Student: How does a nanobody grip a largely helical surface where charged side chains are interspersed with nonpolar ones? The target is a DUF4031 domain-containing protein from Streptomycetaceae, or possibly one domain of it.

Target sequence: MTVYVDEITDHTRAARLKGLRYTRWSHLTADTRDELHAFAARLGLKRSWFQNATNYRWHYDVVPSKRALAIRLGAVEIDRYRLAELMAERRFSEALR

Starting nanobody: EVQLVESGGGLVQPGGSLRLSCAASGFTFSDYFMSWVRQAPGKGLEWIGRITSGGSNLYNPSLESLVTISRDNSKNTLYLQMNSLRAEDTATYYCARANVIWIGDSVSYGYYWGQGTTVTVSS

Co-folded model of the target and the binder:
């Protein structure tokens, strides 16, 4: 079982569209949805913050402080290219099931 | 150029075991997730599982007890160990790597495939 966080990037355009006060965050995901939800609960994330629940890109957005906590709790740091690989693999496996 | 070459297929008795190999070249193997899929004669593709660059496995639940995926990054080689083989496991087995193409902040998805290696389980 593995939980992943990618790099912190600027999301100013998305933040403005959503009315968010923060503009920088990372993505938190995992090998399975259940592992992700359990880990997210340990970080104090609300289940309603789960993104893309109906497609292969499911994840939580995490601000820098939550990202730091995730790493302390055992999340593996990956870059956006490795995150894209994980998403591609989910899309592939979901298409073949 | 990305190349994936599967080997180790052949004829095996029911209940037997077999290890397939996939030799990878043309990319930094240790950076990539790798997958195994199979196709039985006249059937569609069936996903077996994948292994991350860091060695974490995920399997098709229906096959999880029968297969083990491993990798040796020093040899650029992906492995599939299969045990307790049955006639229904007769198939061509392929290794695969995701191809992610970045266009600015957008991505497009594809896959690289090997030629496959054929496993026949003779009852």
């Amino acid at each position: 079982m593995t939980v992943y966080v990618d790099e912190i990037t600027d999301h100013t355009r998305a933040a403005r569209l959503k009315g968010l006060r923060y503009t920088r965050w990372s993505h938190l995901t995992a090998d399975t949805r259940d592992e992700l939800h359990a880990f997210a609960a340990r970080l104090g994330l609300k289940r309603s913050w789960f993104q893309n629940a109906t497609n292969y890109r499911w994840h939580y957005d995490v601000v820098p402080s939550k990202r730091a906590l995730a790493i302390r709790l055992g999340a593996v740091e990956i870059d956006r290219y490795r995150l894209a690989e994980l998403m591609a693999e989910r899309r592939f496996s979901e298409a073949l099931r | 150029e990305v190349q994936l070459v599967e080997s180790g297929g052949g004829l095996v008795q029911p209940g037997g075991s077999l290890r397939l190999s996939c030799a990878a070249s043309g990319f930094t193997f240790s950076d990539y997730f790798m997958s195994w899929v199979r196709q039985a004669p006249g059937k569609g593709l069936e996903w077996i599982g994948r292994i991350t660059s860091g060695g974490s496995n995920l399997y098709n639940p229906s096959l999880e007890s029968l297969v083990t995926i491993s990798r040796d990054n020093s040899k650029n080689t992906l492995y599939l160990q299969m045990n307790s083989l049955r006639a229904e496991d007769t198939a061509t087995y392929y290794c695969a790597r995701a191809n992610v193409i970045w266009i600015g902040d957008s991505v497009s998805y594809g896959y690289y495939w090997g030629q496959g290696t054929t496993v026949t389980v003779s009852s």

Tutor: It has to cover nonpolar surface without stranding charges away from water or a partner. All structures and outcomes here are computed predictions, and real binding may differ. Numbering runs sequentially along each chain, not by an antibody scheme. Each step is compared with the template, the best design so far.

Student: Binder Ser53, in CDR2, hydrogen-bonds to target Arg82. What does S53D do?

Tutor: It is predicted to be severely damaging, and no reliable pose emerges. Aspartate might seem a natural partner for arginine, but target Glu85 is also nearby and may repel it.

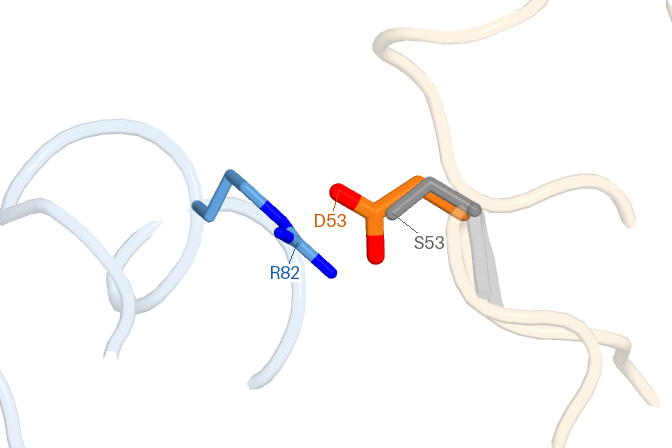
S53D is overlaid on the template's pose near target Arg82, with the old side chain gray, the new one orange and target residues blue. These views use one predicted model apiece and draw its polar contacts as dashes; the text counts only contacts that most of the models share.

Student: And S53Q, replacing that same serine beside target Arg82?

Tutor: The predicted effect is positive, and this becomes the template. Gln53 lies against Arg82 and hydrogen-bonds to target Glu85, which also gains a bond to the backbone of binder Phe33 while losing contact with binder Tyr32. A longer, neutral amide probably suits these mixed charges.

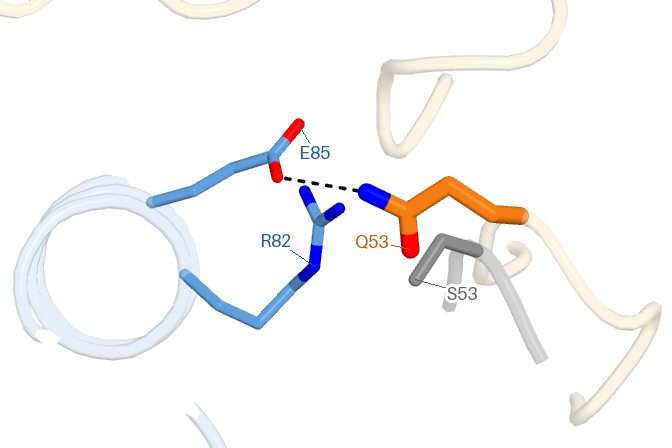
S53Q is shown with target Arg82 and Glu85.

Student: Besides that backbone bond, binder Phe33 in CDR1 rests against target Glu85, Leu86 and Glu89. What about F33W?

Tutor: It underperforms in silico, with no dependable placement of the binder. The larger indole may not fit against this stretch of helix.

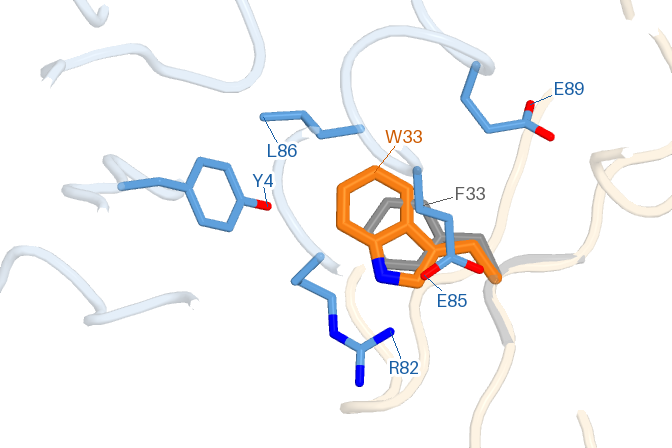
F33W is overlaid on the template's pose near target Glu85, Leu86 and Glu89.

Student: Binder Ser35 hydrogen-bonds to target Glu89, while binder Arg50 touches Glu89 and forms a salt bridge with target Asp31. How does S35Y+R50K fare?

Tutor: The pair is predicted to weaken binding greatly, and the pose is uncertain. Tyrosine may crowd Glu89, or lysine may bridge to Asp31 less well, but their effects cannot be separated.

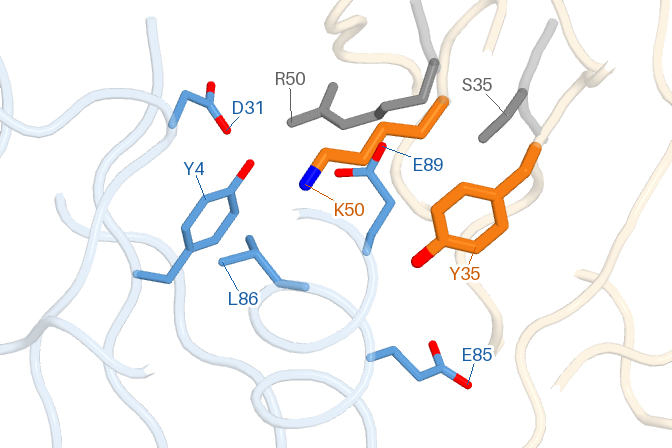
S35Y+R50K is shown with target Asp31, Glu85, Leu86 and Glu89.

Student: The binder's own Asp31 hydrogen-bonds through its backbone to target Arg82. Binder Tyr111, in CDR3, bonds to the backbone of target Ala88 and touches target Phe92. What follows from D31K+Y111F?

Tutor: This variant outperforms the template in silico, and both substitutions carry forward. Lys31 keeps the backbone bond, while Phe111 gives up the bond to Ala88 and sits against target Glu89 and Phe92. The charge reversal, the less polar ring or both could be responsible.

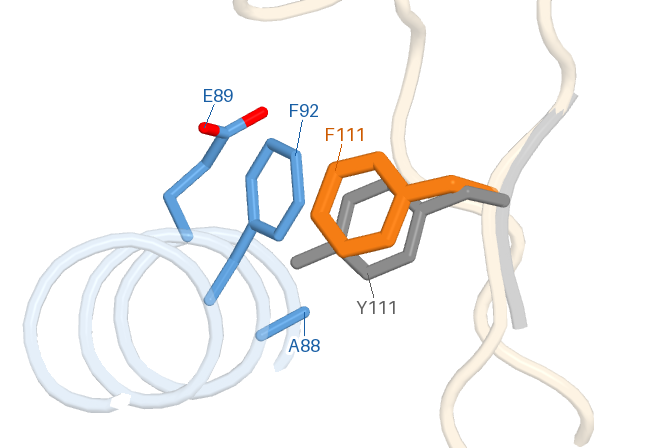
Y111F is shown with target Ala88, Glu89 and Phe92.

Student: Binder Asn57, in CDR2, has no consistent contact with the target. What does N57S change?

Tutor: It is predicted to be neutral, so the template keeps asparagine. Serine finds no lasting partner either, which may explain the indifference, although binder Tyr109 loses contact with target Arg91.

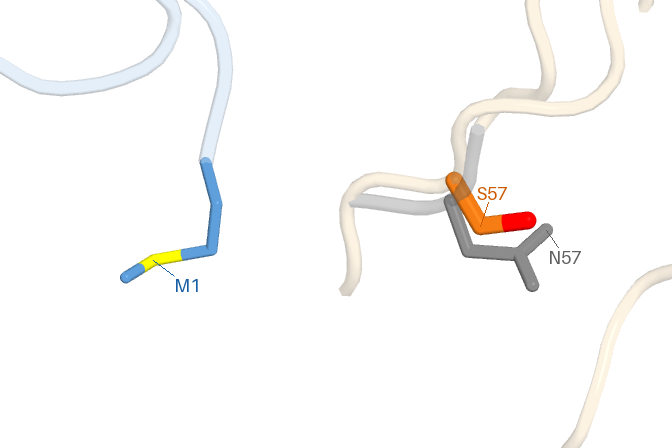
N57S is shown with target Met1.

Student: In CDR3, binder Trp102 covers target Arg80, Tyr81 and Ala84. What happens with W102S?

Tutor: The predicted effect is strongly negative, with no trustworthy pose. Serine is probably too small and polar to cover this patch at the start of the helix.

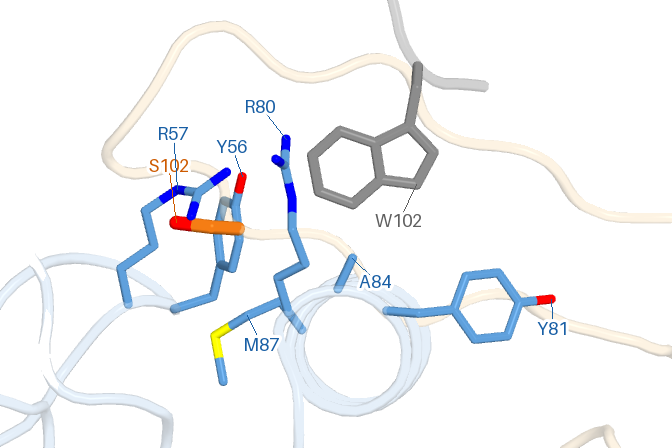
W102S is overlaid on the template's pose near target Arg80, Tyr81 and Ala84.

Student: Binder Ser56, in CDR2, only grazes target Met1, Thr2 and Asp31. How about S56W?

Tutor: It underperforms badly in silico. Trp56 reaches target Thr2 and Val76, and binder Arg50 gains contact with target Glu89, but binder Tyr109 loses target Arg91. Bulk at this edge may disturb how the rest of the binder sits.

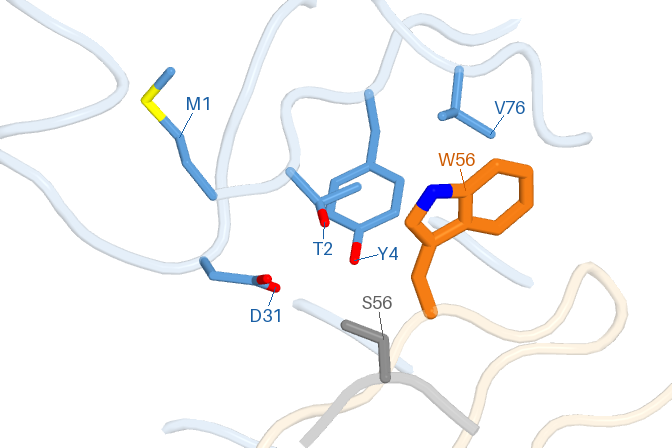
S56W is shown with target Met1, Thr2, Asp31 and Val76.

Student: Binder Tyr109, in CDR3, contacts target Tyr56, Met87, Ala88 and Arg91 and hydrogen-bonds to target Arg57. Binder Asn57 still lacks a regular partner. What does N57Y+Y109L do?

Tutor: Together they are predicted to be highly deleterious. Tyr57 just brushes target Asp31. Leu109 keeps Ala88 and Arg91, adding a backbone bond to the latter, but loses Tyr56, Arg57 and Met87. Binder Trp102 also loses target Ala84. I suspect the missing tyrosine at 109, though this pair cannot establish that.

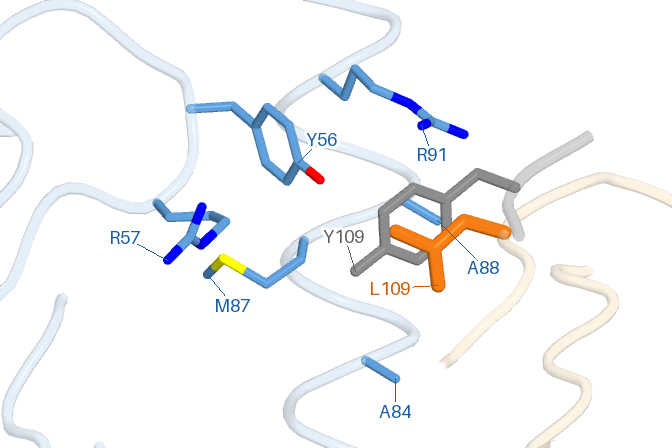
Y109L is shown with target Tyr56, Arg57, Met87, Ala88 and Arg91.

Student: Binder Ala96, at the base of CDR3, makes no persistent target contact. What about A96K?

Tutor: It is predicted to be very damaging, leaving no convincing pose. Lost contacts cannot explain this, but a long, charged side chain may disrupt the binder's own packing beneath the loop.

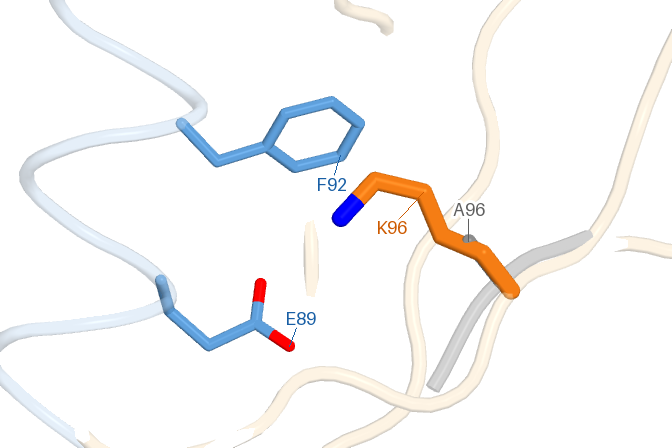
A96K is overlaid on the template's pose near target Glu89 and Phe92.

Student: Back at binder Ser56, on the fringe of target Met1, Thr2 and Asp31, what does S56F do?

Tutor: Its predicted effect is negative. The ring finds no stable target contact, although binder Arg50 again gains target Glu89. As with tryptophan, a large aromatic group seems poorly suited to this edge.

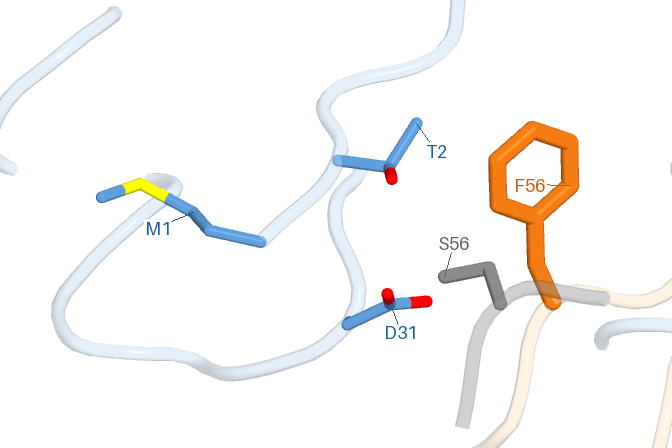
S56F is shown with target Met1, Thr2 and Asp31.

Student: Binder Leu58, in CDR2, leans on target Asp31. How does L58H compare?

Tutor: It is predicted to weaken binding. His58 makes no sustained contact, and the binder adopts a different pose. Leucine may help seat CDR2 in a way the more polar imidazole cannot.

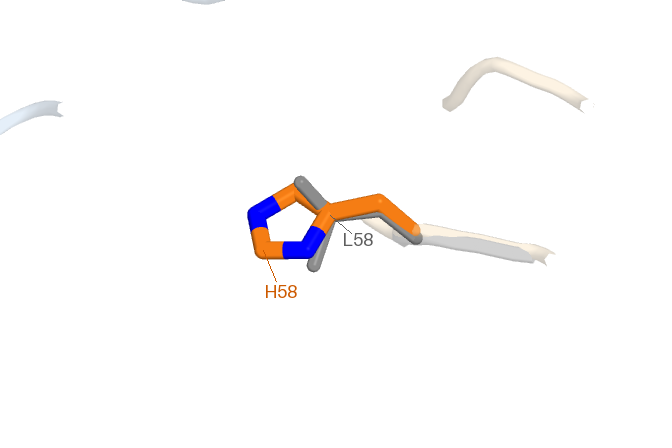
L58H is shown with the old binder overlaid on the new pose and no target residue near enough to draw.

Student: Binder Trp102 still lies on target Arg80, Tyr81 and Ala84. What about W102L?

Tutor: This is predicted to be advantageous and becomes the template. Leu102 keeps Arg80 and Tyr81 but releases Ala84. Binder Tyr32 and Val100 now reach Tyr81, and binder Trp47 forms a backbone-to-backbone hydrogen bond with target Leu96. Leucine may preserve the nonpolar cover that serine lacks while letting its neighbours settle closer.

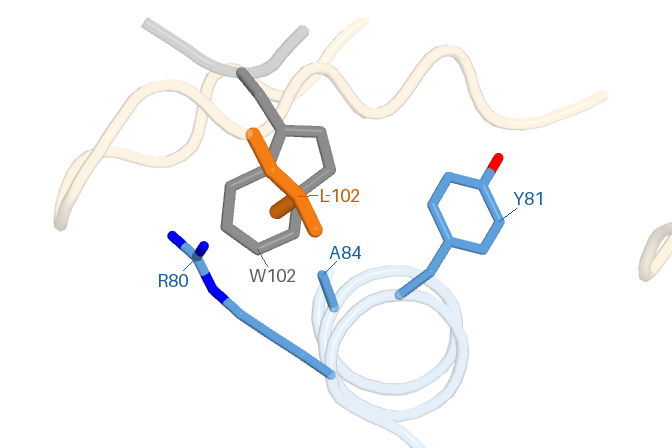
W102L is shown with target Arg80, Tyr81 and Ala84.

Student: In this template, binder Gln53 rests against target Arg82. What does Q53Y do?

Tutor: It underperforms in silico. Tyr53 still touches Arg82, but binder Phe33 no longer does. The rigid ring may interfere with packing that flexible glutamine allows.

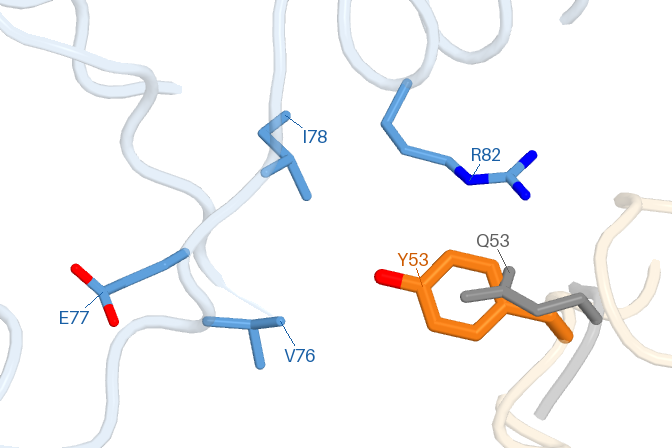
Q53Y is shown with target Val76, Glu77, Ile78 and Arg82.

Student: Binder Phe33 contacts target Arg82, Glu85, Leu86 and Glu89, and binder Tyr109 now contacts target Tyr56, Ala84, Met87 and Ala88. What is the result of F33Y+Y109L?

Tutor: The predicted effect is sharply negative, and the pose is too uncertain to read contacts from. An added hydroxyl may crowd position 33, or leucine may cover too little at 109.

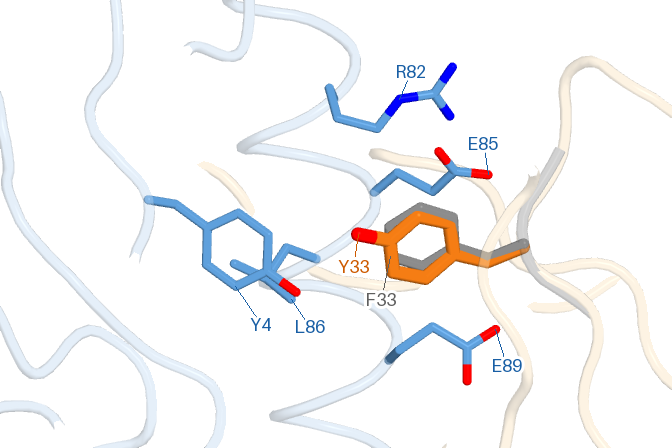
F33Y is overlaid on the template's pose near target Arg82, Glu85, Leu86 and Glu89.

Student: And Y109L alone, replacing the ring that meets target Tyr56, Ala84, Met87 and Ala88?

Tutor: That is predicted to weaken binding greatly. Leu109 retains only Ala88. Binder Phe33 loses target Arg82 and Glu89, and binder Trp47 loses its backbone bond to target Leu96. Glu89 gains contact with Trp47 and a salt bridge with binder Arg50, apparently without compensating. Tyrosine's broad reach seems important, and its loss could account for both paired results, so N57Y and F33Y remain unjudged individually.

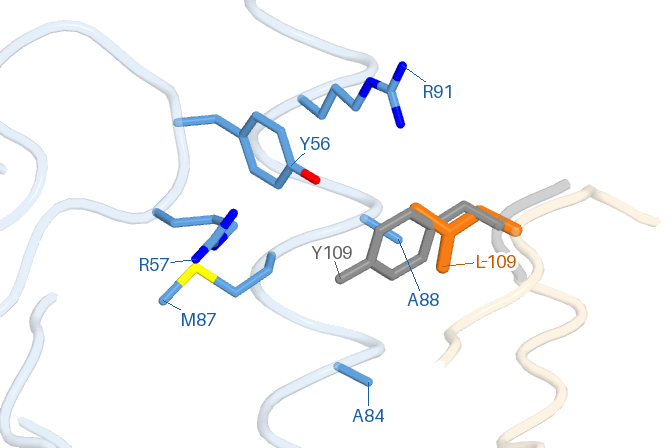
Y109L is shown with target Tyr56, Ala84, Met87 and Ala88.

Student: Binder Val100, in CDR3, sits against target Tyr81 and Ala84. How does V100F fare?

Tutor: It underperforms by a wide margin in silico. Phe100 keeps both partners and adds target Glu85. However, binder Tyr32 loses Tyr81, binder Gln53 loses target Arg82, and the backbone bond from binder Trp47 disappears. The ring may act as a wedge, gaining local contact at the expense of the wider fit.

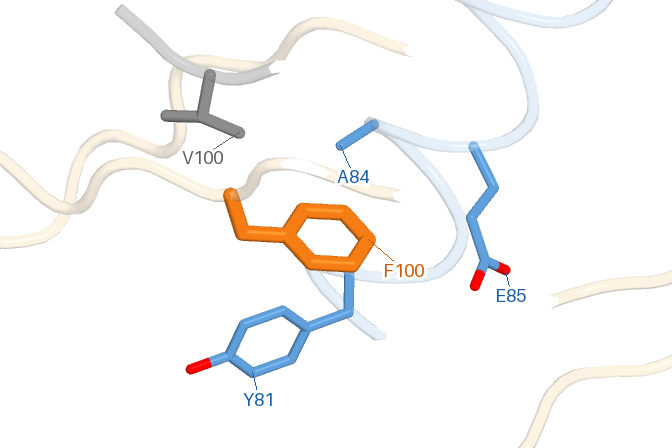
V100F is shown near target Tyr81, Ala84 and Glu85, with the old binder overlaid on the new pose.

Student: Binder Leu102 touches target Arg80 and Tyr81. What does L102F do?

Tutor: It is predicted to be deleterious. Phe102 keeps those contacts and regains target Ala84, but binder Trp47 loses its backbone bond to target Leu96. This resembles the tryptophan arrangement, suggesting that an aromatic ring here affects the fit at the helix's far end.

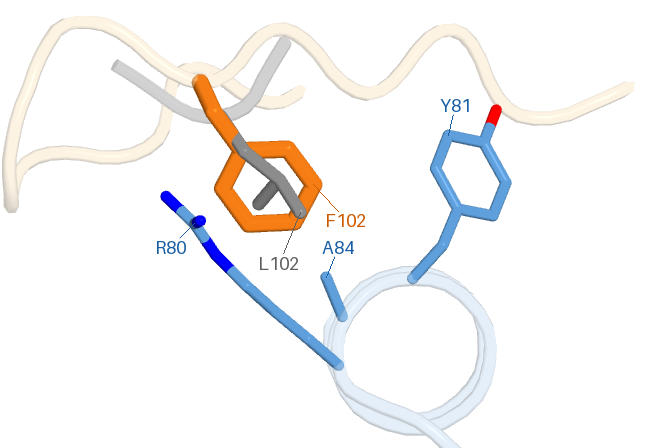
L102F is shown with target Arg80, Tyr81 and Ala84.

Student: Which design ranks highest overall?

Tutor: The one carrying D31K+S53Q+W102L+Y111F. It far outperforms the start in silico, though confidence in its predicted interface is moderate.

Final sequence: EVQLVESGGGLVQPGGSLRLSCAASGFTFSKYFMSWVRQAPGKGLEWIGRITQGGSNLYNPSLESLVTISRDNSKNTLYLQMNSLRAEDTATYYCARANVILIGDSVSYGFYWGQGTTVTVSS

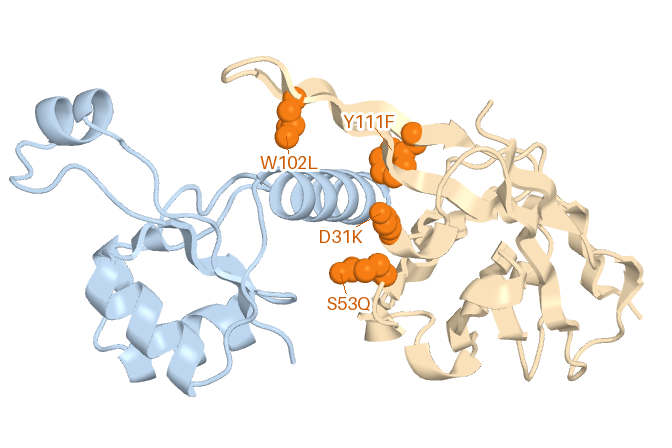
The final complex has the target in pale blue and the binder in pale orange, with D31K, S53Q, W102L and Y111F as orange spheres.

Student: So what does this target want from a binder?

Tutor: The predictions favor close, largely nonpolar cover along the target helix from Arg80 to Leu96. Near target Tyr81, they favor aliphatic side chains, binder Val100 and Leu102. Along the middle, they favor binder Phe33 against target Glu85, Leu86 and Glu89, and binder Tyr109 spanning target Tyr56, Met87 and Ala88. Farther along, binder Phe111 and framework residues Val37, Trp47 and Trp113 surround target Phe92, although those framework positions are not varied here.

For the charged surface, the favored design places neutral, flexible Gln53 beside target Arg82, and both Arg50 and Leu58 against target Asp31. Binder Lys31 and Phe111 are supported only as a pair.

On the binder, the predictions disfavor aromatic bulk at 53, 56, 100 and 102, tryptophan at 33, aspartate at 53, histidine at 58, lysine at 96 and the S35Y+R50K combination. They also disfavor shrinking 102 to serine or 109 to leucine. What they favor overall is a side chain large enough to cover its own patch without costing contacts elsewhere along the helix.